The target is a phage integrase SAM-like domain-containing protein from Alistipes.

Target sequence: MGDDCRLLQTFNEYLADFLKRVDKDRAYFTYEDYCLRRRRLAAFLEYEYHVKDIPFKEPKGDFIDKFVVYLSTVKGIASGTIHAGVKKLRLMTYTVYKNGWVSVDPFAGFHVKPTYAERRYLPCNWSSRSS

Starting antibody Fv, numbered sequentially along each chain: VH: DVQLQESGPSLVKPSQTLSLTCSVTGDSVSDDYWSWIRKFPGNRLEYMGYVNYSGNTLYNPSLKSRISITRDTSKNQYYLDLNSVTTEDTATYYCANKFDFYWGQGTLVTVSA VL: DIVLTQSPATLSVTPGNSVSLSCRASQSVSDKLHWYQQKSHESPRLLIKYVSTLQSGIPSRFSGSGSGTDFTLSINSVETEDFGMYFCQQIYGITNTFGGGTKLEIK

In silico complex, binder last:
């Protein structure tokens, strides 16, 4: 019961349990895909925060946005690949929360808005390239 | 977006090693899963195997003793070596990203004396 | 290995008519099944992933359904550009496998 659970360590435990179920009701392909997404998150934590792990509940509202920017600008990964990976990370955090491994889902407030939204003036996008 | 391109000989003699290169742009070979897949003349597709970001490989058991998939992260390339080929290895060979479904154009390799 | 059996092997259709292509797995693959289209001399193109998720740029006349062992790709009002090979792929097992394909041809 993890009030002191770490984000990547919790994913490690989830993936170890997932791997045990591959012969039953989990696909090995999915296990490998989740491992890739965890690896990318680990690299982001070292890049942005200079740490190997963080508390499971530490991610806040702009955490995913910073991660997306990192994958795009630092790692050069294509947008579709980035968004697919973020959805899989969110599935992992929701699953461990839903199953009672942790007391919160740190990404519960994050979601992709539908593109049909209200008519609005398009905001000017700011380029975040470093100088 | 990600682009993959196969290169190598179009003709290989029986008993030789078939060697192909996949050149990748728009993603890093050191940071994903990279596959080889082939299509036989009868339109049957076979997943051959992959190499991943740790250099770990997984091979189709039917090819296990003959296949090697390697990478060179400095060139952003990965490779297929298939040993001891026969005419039954004649196929179009594709490199592909495992999870995001980018495929190369494919290259036909004919195994013939 | 998980065997995927596609039927029919060849399907002749007049443009404008609707068709369904079958893929049957030798054991449950849950929802871990993809559909590809391949035209002559082209690489396979992903149409649908995870049974029913239509990929960007694929016409809405394509749809997928099924679960477990029985899966269907449906094409509503076939167009001339749709002729070619269709493959299912399972990604449930450690070794991914493809079906034998269905050739969709003009009647």
């Amino acid at each position: 019961m993890g009030d002191d659970c770490r984000l990547l360590q919790t994913f490690n435990e989830y993936l170890a349990d997932f791997l045990k179920r591959v012969d039953k009701d989990r696909a090995y392909f999915t296990y490998e895909d989740y491992c890739l997404r965890r690896r990318r998150l680990a690299a982001f934590l070292e890049y942005e925060y200079h740490v190997k792990d963080i508390p499971f509940k530490e991610p806040k509202g702009d955490f995913i946005d910073k991660f997306v920017v990192y994958l795009s600008t630092v790692k050069g990964i294509a947008s579709g690949t980035i968004h697919a990976g973020v959805k899989k990370l969110r599935l992992m955090t929701y699953t461990v929360y839903k199953n009672g491994w942790v007391s919160v889902d740190p990404f519960a407030g994050f979601h992709v808005k539908p593109t049909y939204a209200e008519r609005r003036y398009l905001p000017c996008n700011w380029s975040s390239r470093s100088s | 977006d990600v682009q993959l391109q196969e290169s190598g000989p179009s003709l290989v003699k029986p008993s030789q090693t078939l060697s192909l290169t996949c050149s990748v742009t728009g993603d890093s070979v050191s940071d994903d899963y990279w596959s080889w897949i082939r299509k036989f003349p009868g339109n049957r597709l076979e997943y051959m195997g992959y190499v991943n970001y740790s250099g770990n490989t997984l091979y189709n058991p039917s090819l296990k003793s003959r296949i090697s998939i390697t990478r060179d992260t400095s060139k952003n390339q990965y490779y297929l070596d298939l040993n001891s080929v026969t005419t039954e290895d004649t196929a179009t060979y594709y490199c592909a990203n495992k999870f995001d479904f980018y495929w190369g154009q494919g290259t036909l390799v004919t195994v013939s004396a | 290995d998980i065997v995927l059996t596609q039927s029919p092997a060849t399907l002749s259709v007049t443009p404008g008519n609707s068709v369904s292509l079958s893929c049957r797995a030798s054991q449950s693959v849950s929802d871990k099944l993809h559909w590809y289209q391949q035209k002559s001399h082209e690489s396979p193109r992903l149409l649908i992933k995870y049974v029913s998720t239509l990929q960007s740029g694929i016409p809405s006349r394509f749809s997928g359904s099924g679960s477990g062992t029985d899966f269907t790709l449906s094409i509503n009002s076939v167009e001339t550009e749709d002729f070619g090979m269709y493959f299912c792929q399972q990604i449930y097992g450690i070794t991914n496998t493809f079906g034998g394909g269905t050739k969709l041809e003009i009647k």

All structures and binding outcomes here are computed predictions, and none comes from an assay.

The first mutant changes D to W at VH position 31 and Y to L at VL position 92. VH D31 forms a salt bridge with the target's R39 and a backbone hydrogen bond with its R40, while VL Y92 hydrogen bonds to the backbone of target K24. Compared with the starting sequence, the mutant shows a predicted loss of affinity. It cannot be placed reliably on the target. Removing an acid beside two arginines is a plausible cause, though either substitution could be responsible.

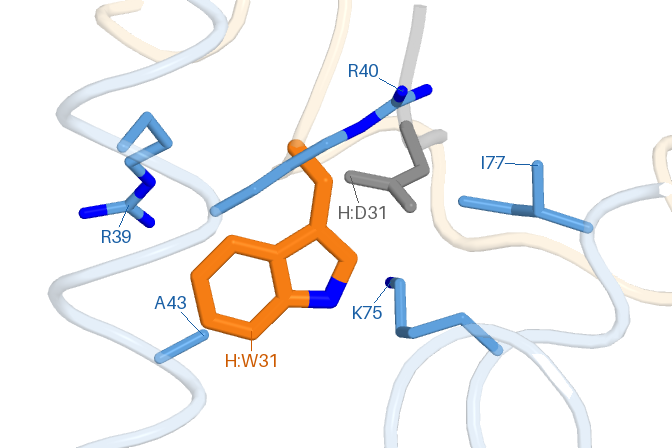
D to W at VH position 31 near target R39, R40 and K75, with the old side chain in gray, the new one in orange and the target in blue. In every panel, a dashed line is a polar contact in that particular model; the text follows the consensus of the predictions, so the two can differ.

Next come D to W at VH position 27, which grazes target R40 and I77, and I to V at VL position 94, which rests against target Y28. Predicted affinity holds steady. The tryptophan leans on I77 and the valine still reaches Y28, but VH D100 loses its salt bridge to target R37. Gains and losses may cancel, and the starting sequence remains the parent.

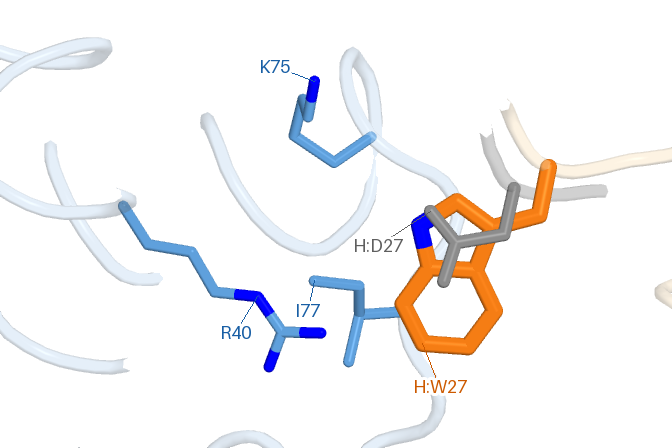
D to W at VH position 27 near target R40, K75 and I77, with the old binder laid onto the new pose.

Another mutant pairs S to A at VH position 30 with I to T at VL position 91. The serine makes a backbone hydrogen bond with target R39, and the isoleucine sits against target F29. This mutant is predicted to bind more avidly, and it becomes the parent sequence.

VH A30 only brushes R39, and the bridge from VH D100 to target R37 disappears. However, VL T91 keeps its contact with F29, and VH F101 now joins it. The smaller threonine may let that ring settle deeper between the chains, but neither substitution is tested alone.

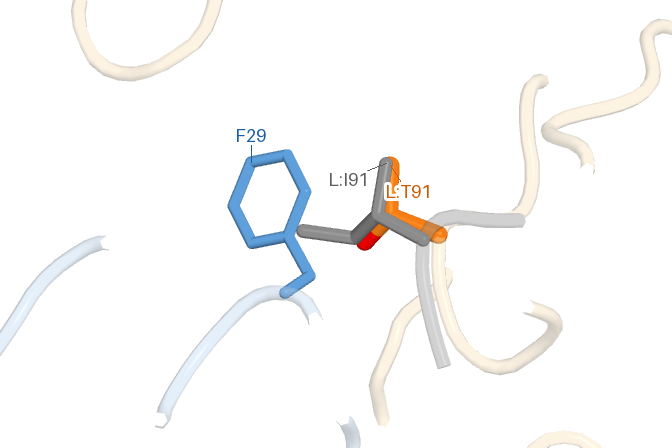
I to T at VL position 91, beside target F29.

Y to F at VH position 53 removes the hydroxyl from a ring lying against target L36 and R39. The predicted outcome is a steep decline in binding, and the substitution is dropped. No dependable pose emerges. The tyrosine's contacts don't explain so large an effect, although a polar tip may suit the space beside an arginine.

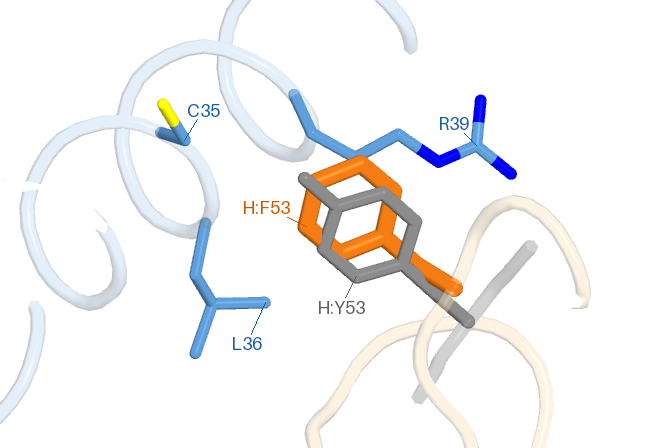
Y to F at VH position 53, near target C35, L36 and R39.

At VL position 95, the threonine has no lasting contact with the target. Once T to I is made here, the modelled interaction is preserved. The isoleucine also stays clear of the target, which probably explains the tolerance, while VH D100 picks up a contact with target T81. The parent sequence is unchanged.

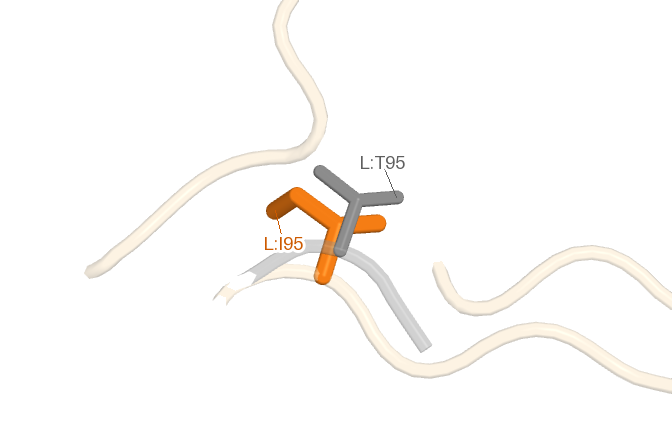
T to I at VL position 95, with no target residue close enough to draw.

The following mutant combines A to R at VH position 30, F to Y at VH position 99 and Y to R at VL position 50. VH F99 nestles against target F29, E32, D33 and L36, while VH A30 skims target R39 and VL Y50 skims F29. Relative to the parent sequence, the mutant shows a large predicted loss of affinity and is set aside. Its placement is uncertain. An arginine near R39 could be repelled, or the added hydroxyl could crowd a snug site.

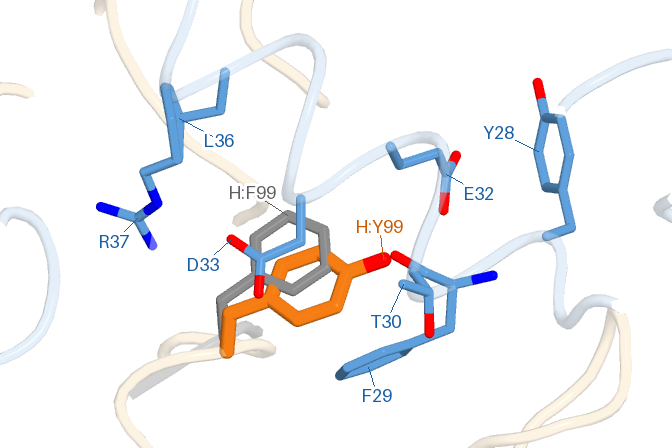
F to Y at VH position 99 near target F29, E32, D33 and L36, with the mutant laid onto the parent's pose.

S to F at VH position 54 arrives with T to I at VL position 95 and N to S at VL position 96. Of the old residues, only VL N96 reaches the target, lightly, at F29. Predicted affinity declines sharply, with no trustworthy pose, so the parent sequence stays. The contacts offer little explanation, though the isoleucine was harmless alone, which points toward the other substitutions.

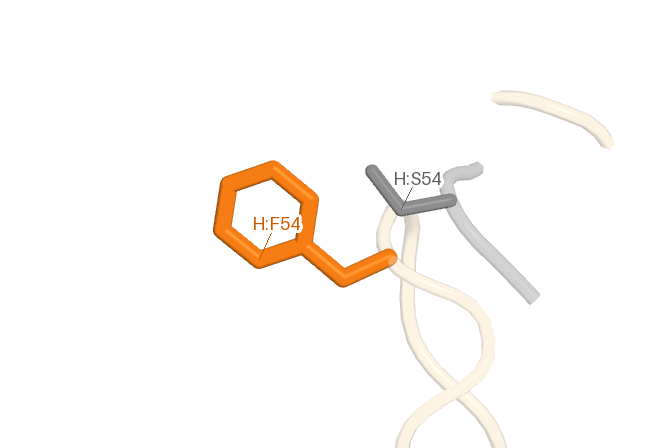
S to F at VH position 54, with the mutant laid onto the parent's pose and no target residue close enough to draw.

Three VL substitutions follow: T to E at position 53, I to R at position 94 and T to I at position 95. I94 lies against target Y28, and neither threonine holds a contact. The mutant is expected to bind more avidly than the parent sequence, and all three substitutions are carried forward.

VL R94 keeps the contact with Y28, while E53 and I95 stay off the target. Arginine can lay its long side chain along an aromatic ring, and its charge may suit the nearby target D23. That is an attractive explanation, but the trio shares the credit.

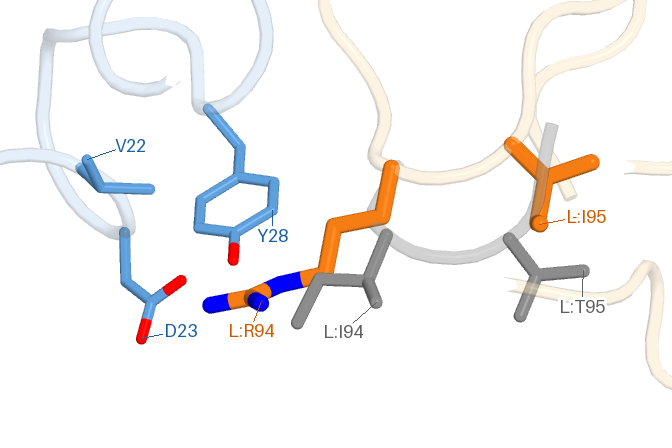
I to R at VL position 94 and T to I at VL position 95, near target V22, D23 and Y28.

N to R at VH position 56 replaces a residue with no consistent target contact. The computed outcome is essentially no change in binding. Even the longer arginine finds no partner, so this position probably lies outside the interface, and the substitution is not kept.

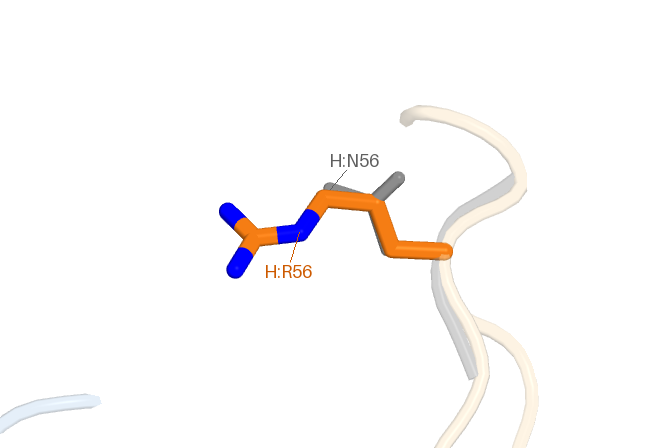
N to R at VH position 56, with no target residue close enough to draw.

The next mutant carries Y to F at VH position 50, F to R at VH position 99 and Y to P at VL position 50. VH Y50 touches and hydrogen bonds to target E32. VH F99, besides its packing, now has a backbone hydrogen bond with target K88, and VL Y50 grazes target F29. With these substitutions, the predicted interaction is severely undermined, and the parent sequence stands.

The model finds no convincing binding mode. Each change is a suspect: phenylalanine lacks the hydroxyl for E32, arginine puts a charge near target R37, and proline may distort its loop.

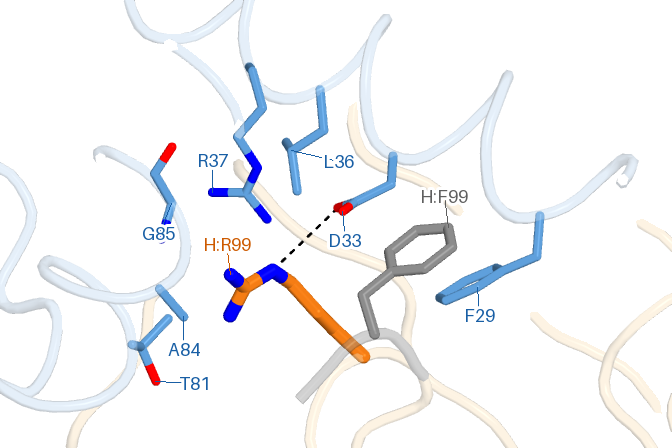
F to R at VH position 99, near target F29, D33, L36 and R37.

N to S at VL position 96 now appears alone, shortening a residue at the fringe of target F29. Compared with the parent sequence, the mutant shows a predicted gain in affinity and takes its place. The serine has no persistent target contact, so any benefit is probably indirect, perhaps through easing crowding near F29. This also makes VH F54 the likeliest culprit in the earlier mutant containing VL S96, although the background differed.

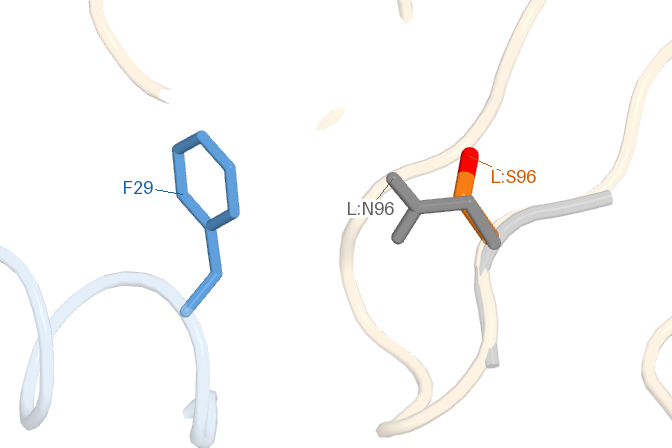
N to S at VL position 96, near target F29.

Next are K to N at VH position 98, F to H at VH position 99 and Y to T at VL position 50. VH K98 lies along target F29 and forms a salt bridge with E32. VH F99 spans target F29, E32, D33 and L36, and VL Y50 brushes F29 and D33. Predicted affinity declines, and the mutant is discarded.

The asparagine hardly reaches F29 or E32, the threonine loses touch with the target, and VH D31 stops packing against target K75. The histidine gains a hydrogen bond to E32 but gives up L36. That new bond apparently cannot make up for the lost salt bridge and packing.

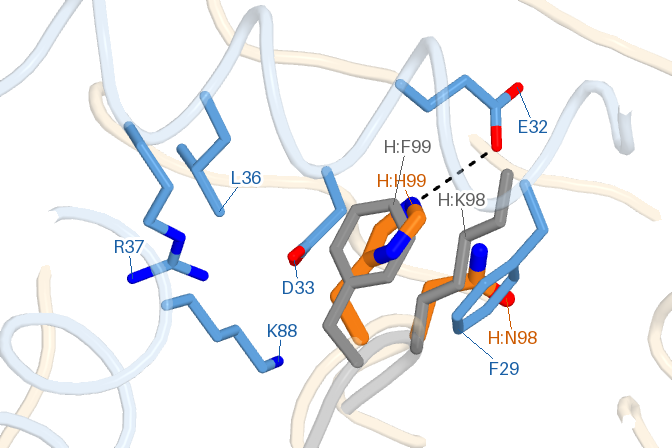
F to H at VH position 99 and K to N at VH position 98, near target F29, E32, D33 and L36.

G to H at VH position 26 is combined with S to G at VL positions 28 and 30. The glycine makes a backbone-to-backbone hydrogen bond with target A78, and neither serine engages the target. This mutant is predicted to bind about as well as the parent sequence, which is retained. The bond to A78 survives, presumably because it needs no particular side chain, and the new glycines make no contact. VL K32 gains packing with target F29, while VH D31 loses it with target K75.

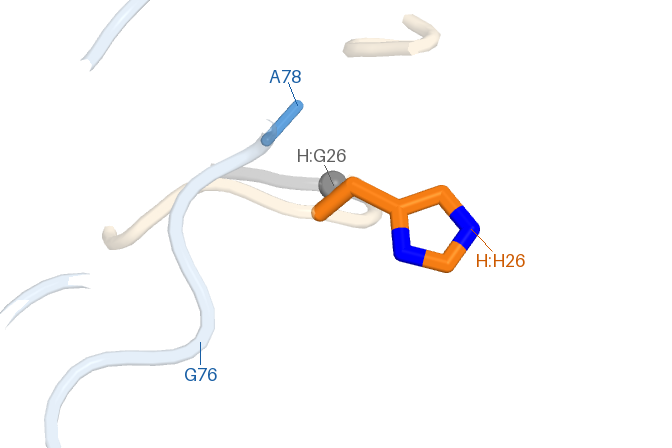
G to H at VH position 26, near target G76 and A78.

Back at VH position 53, Y to N swaps the ring against target L36 and R39 for a small amide. The predicted outcome is a decline in binding, so the tyrosine stays. The asparagine still touches both residues and adds a backbone hydrogen bond with R39, while VH Y33 gains contact with L36. It may simply cover less surface, though it fares better than phenylalanine did on an earlier parent.

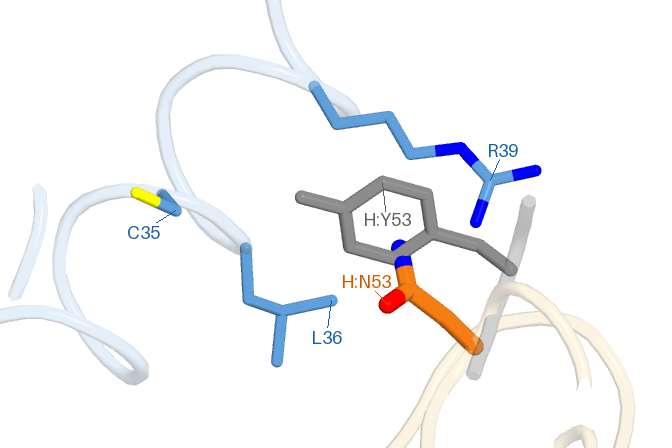
Y to N at VH position 53, near target C35, L36 and R39.

Y to W at VH position 53 puts a larger ring in the same spot by target L36 and R39. Once it is made, the modelled interaction is greatly weakened, and the mutant is not kept. Tryptophan retains R39 but loses L36, even as VL Y92 gains contacts with target R26 and the K24 backbone. Taken together, the substitutions here suggest that the site wants both tyrosine's shape and its polar tip.

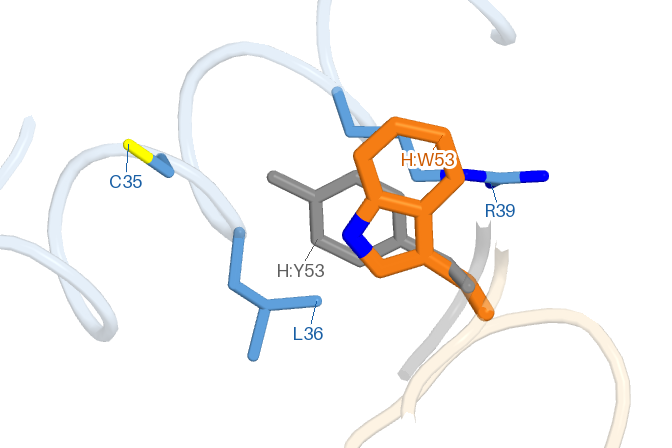
Y to W at VH position 53, near target C35, L36 and R39.

Three VH substitutions come next: D to Q at position 31, Y to H at position 33 and F to R at position 99. D31 forms salt bridges with target R39 and K75, Y33 rests on target E32, and F99 fills the patch from target F29 to L36. Against the parent sequence, this mutant shows a large predicted loss of affinity and is dropped.

The glutamine keeps only the backbone hydrogen bond with target R40, and the arginine lands near the like charges of target R37 and R40. The pose shifts, breaking the salt bridges of VH D32 and K98 and the bond at VH G26. The histidine touches F29 and hydrogen bonds to E32, and other contacts appear, but the poorer charge match seems to outweigh them.

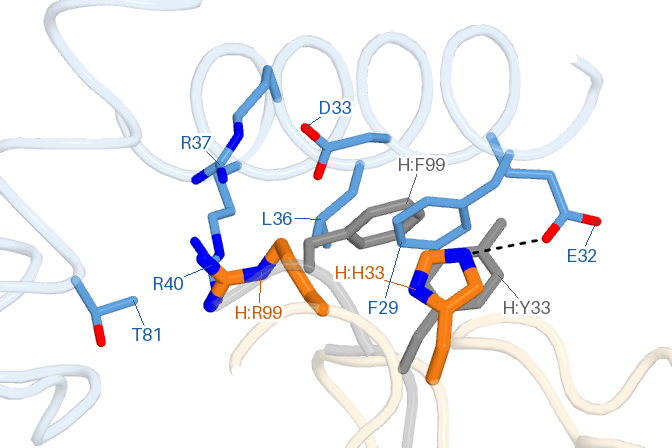
F to R at VH position 99 and Y to H at VH position 33, near target F29, E32, R37 and R40.

Another mutant changes D to L at VH positions 27 and 100, and Y to F at VL position 50. VH D27 shares a backbone-to-backbone hydrogen bond with target G76. VH D100 lightly meets target T81, A84 and K88, and VL Y50 skims target F29 and D33. Predicted affinity declines steeply, and the pose is unresolved. Removing two acids facing a basic surface may be costly, but tryptophan was tolerated at VH position 27, and the contacts don't settle the cause.

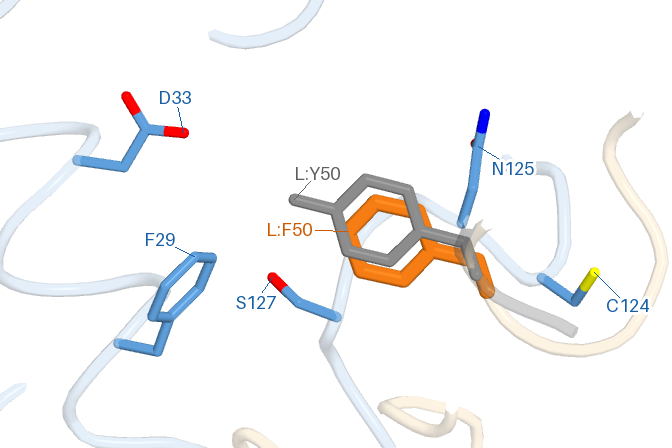
Y to F at VL position 50 near target F29 and D33, with the mutant laid onto the parent's pose.

The best design is therefore the parent sequence that gained VL S96, and it is predicted to bind far better than the start. It carries S to A at VH position 30 and, in VL, T to E at 53, I to T at 91, I to R at 94, T to I at 95 and N to S at 96. Its interface is modelled with confidence and includes a salt bridge from VL R94 to target D23.

Final sequence: VH: DVQLQESGPSLVKPSQTLSLTCSVTGDSVADDYWSWIRKFPGNRLEYMGYVNYSGNTLYNPSLKSRISITRDTSKNQYYLDLNSVTTEDTATYYCANKFDFYWGQGTLVTVSA VL: DIVLTQSPATLSVTPGNSVSLSCRASQSVSDKLHWYQQKSHESPRLLIKYVSELQSGIPSRFSGSGSGTDFTLSINSVETEDFGMYFCQQTYGRISTFGGGTKLEIK

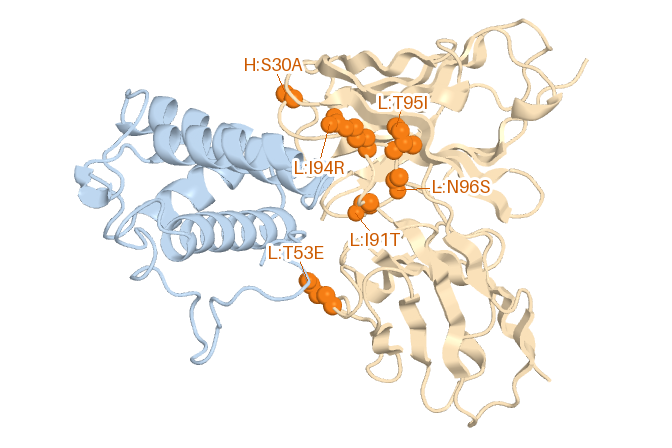
The final complex, with the target in pale blue, the binder in pale orange and side chains that differ from the start as orange spheres.

The predictions favor a binder that surrounds target F29 and matches the charges nearby. VH K98, F99 and F101 and VL T91 enclose that ring, with phenylalanine at VH position 99 also reaching L36. Target E32 takes a lysine at VH position 98 and a tyrosine hydroxyl at VH position 50. The basic patch of R39, R40 and K75 suits aspartates at VH positions 31 and 32, while VH position 53 prefers tyrosine to every alternative tried. In VL, a small serine is favored at position 96, and arginine at 94 fits target Y28 and D23.

The models argue against placing positive charge near target R37 and R40, stripping acids that face the basic patch, or adding bulk at VH position 54. Replacing VH F99 or VL Y50 also looks risky, although those substitutions only ever appear in combination.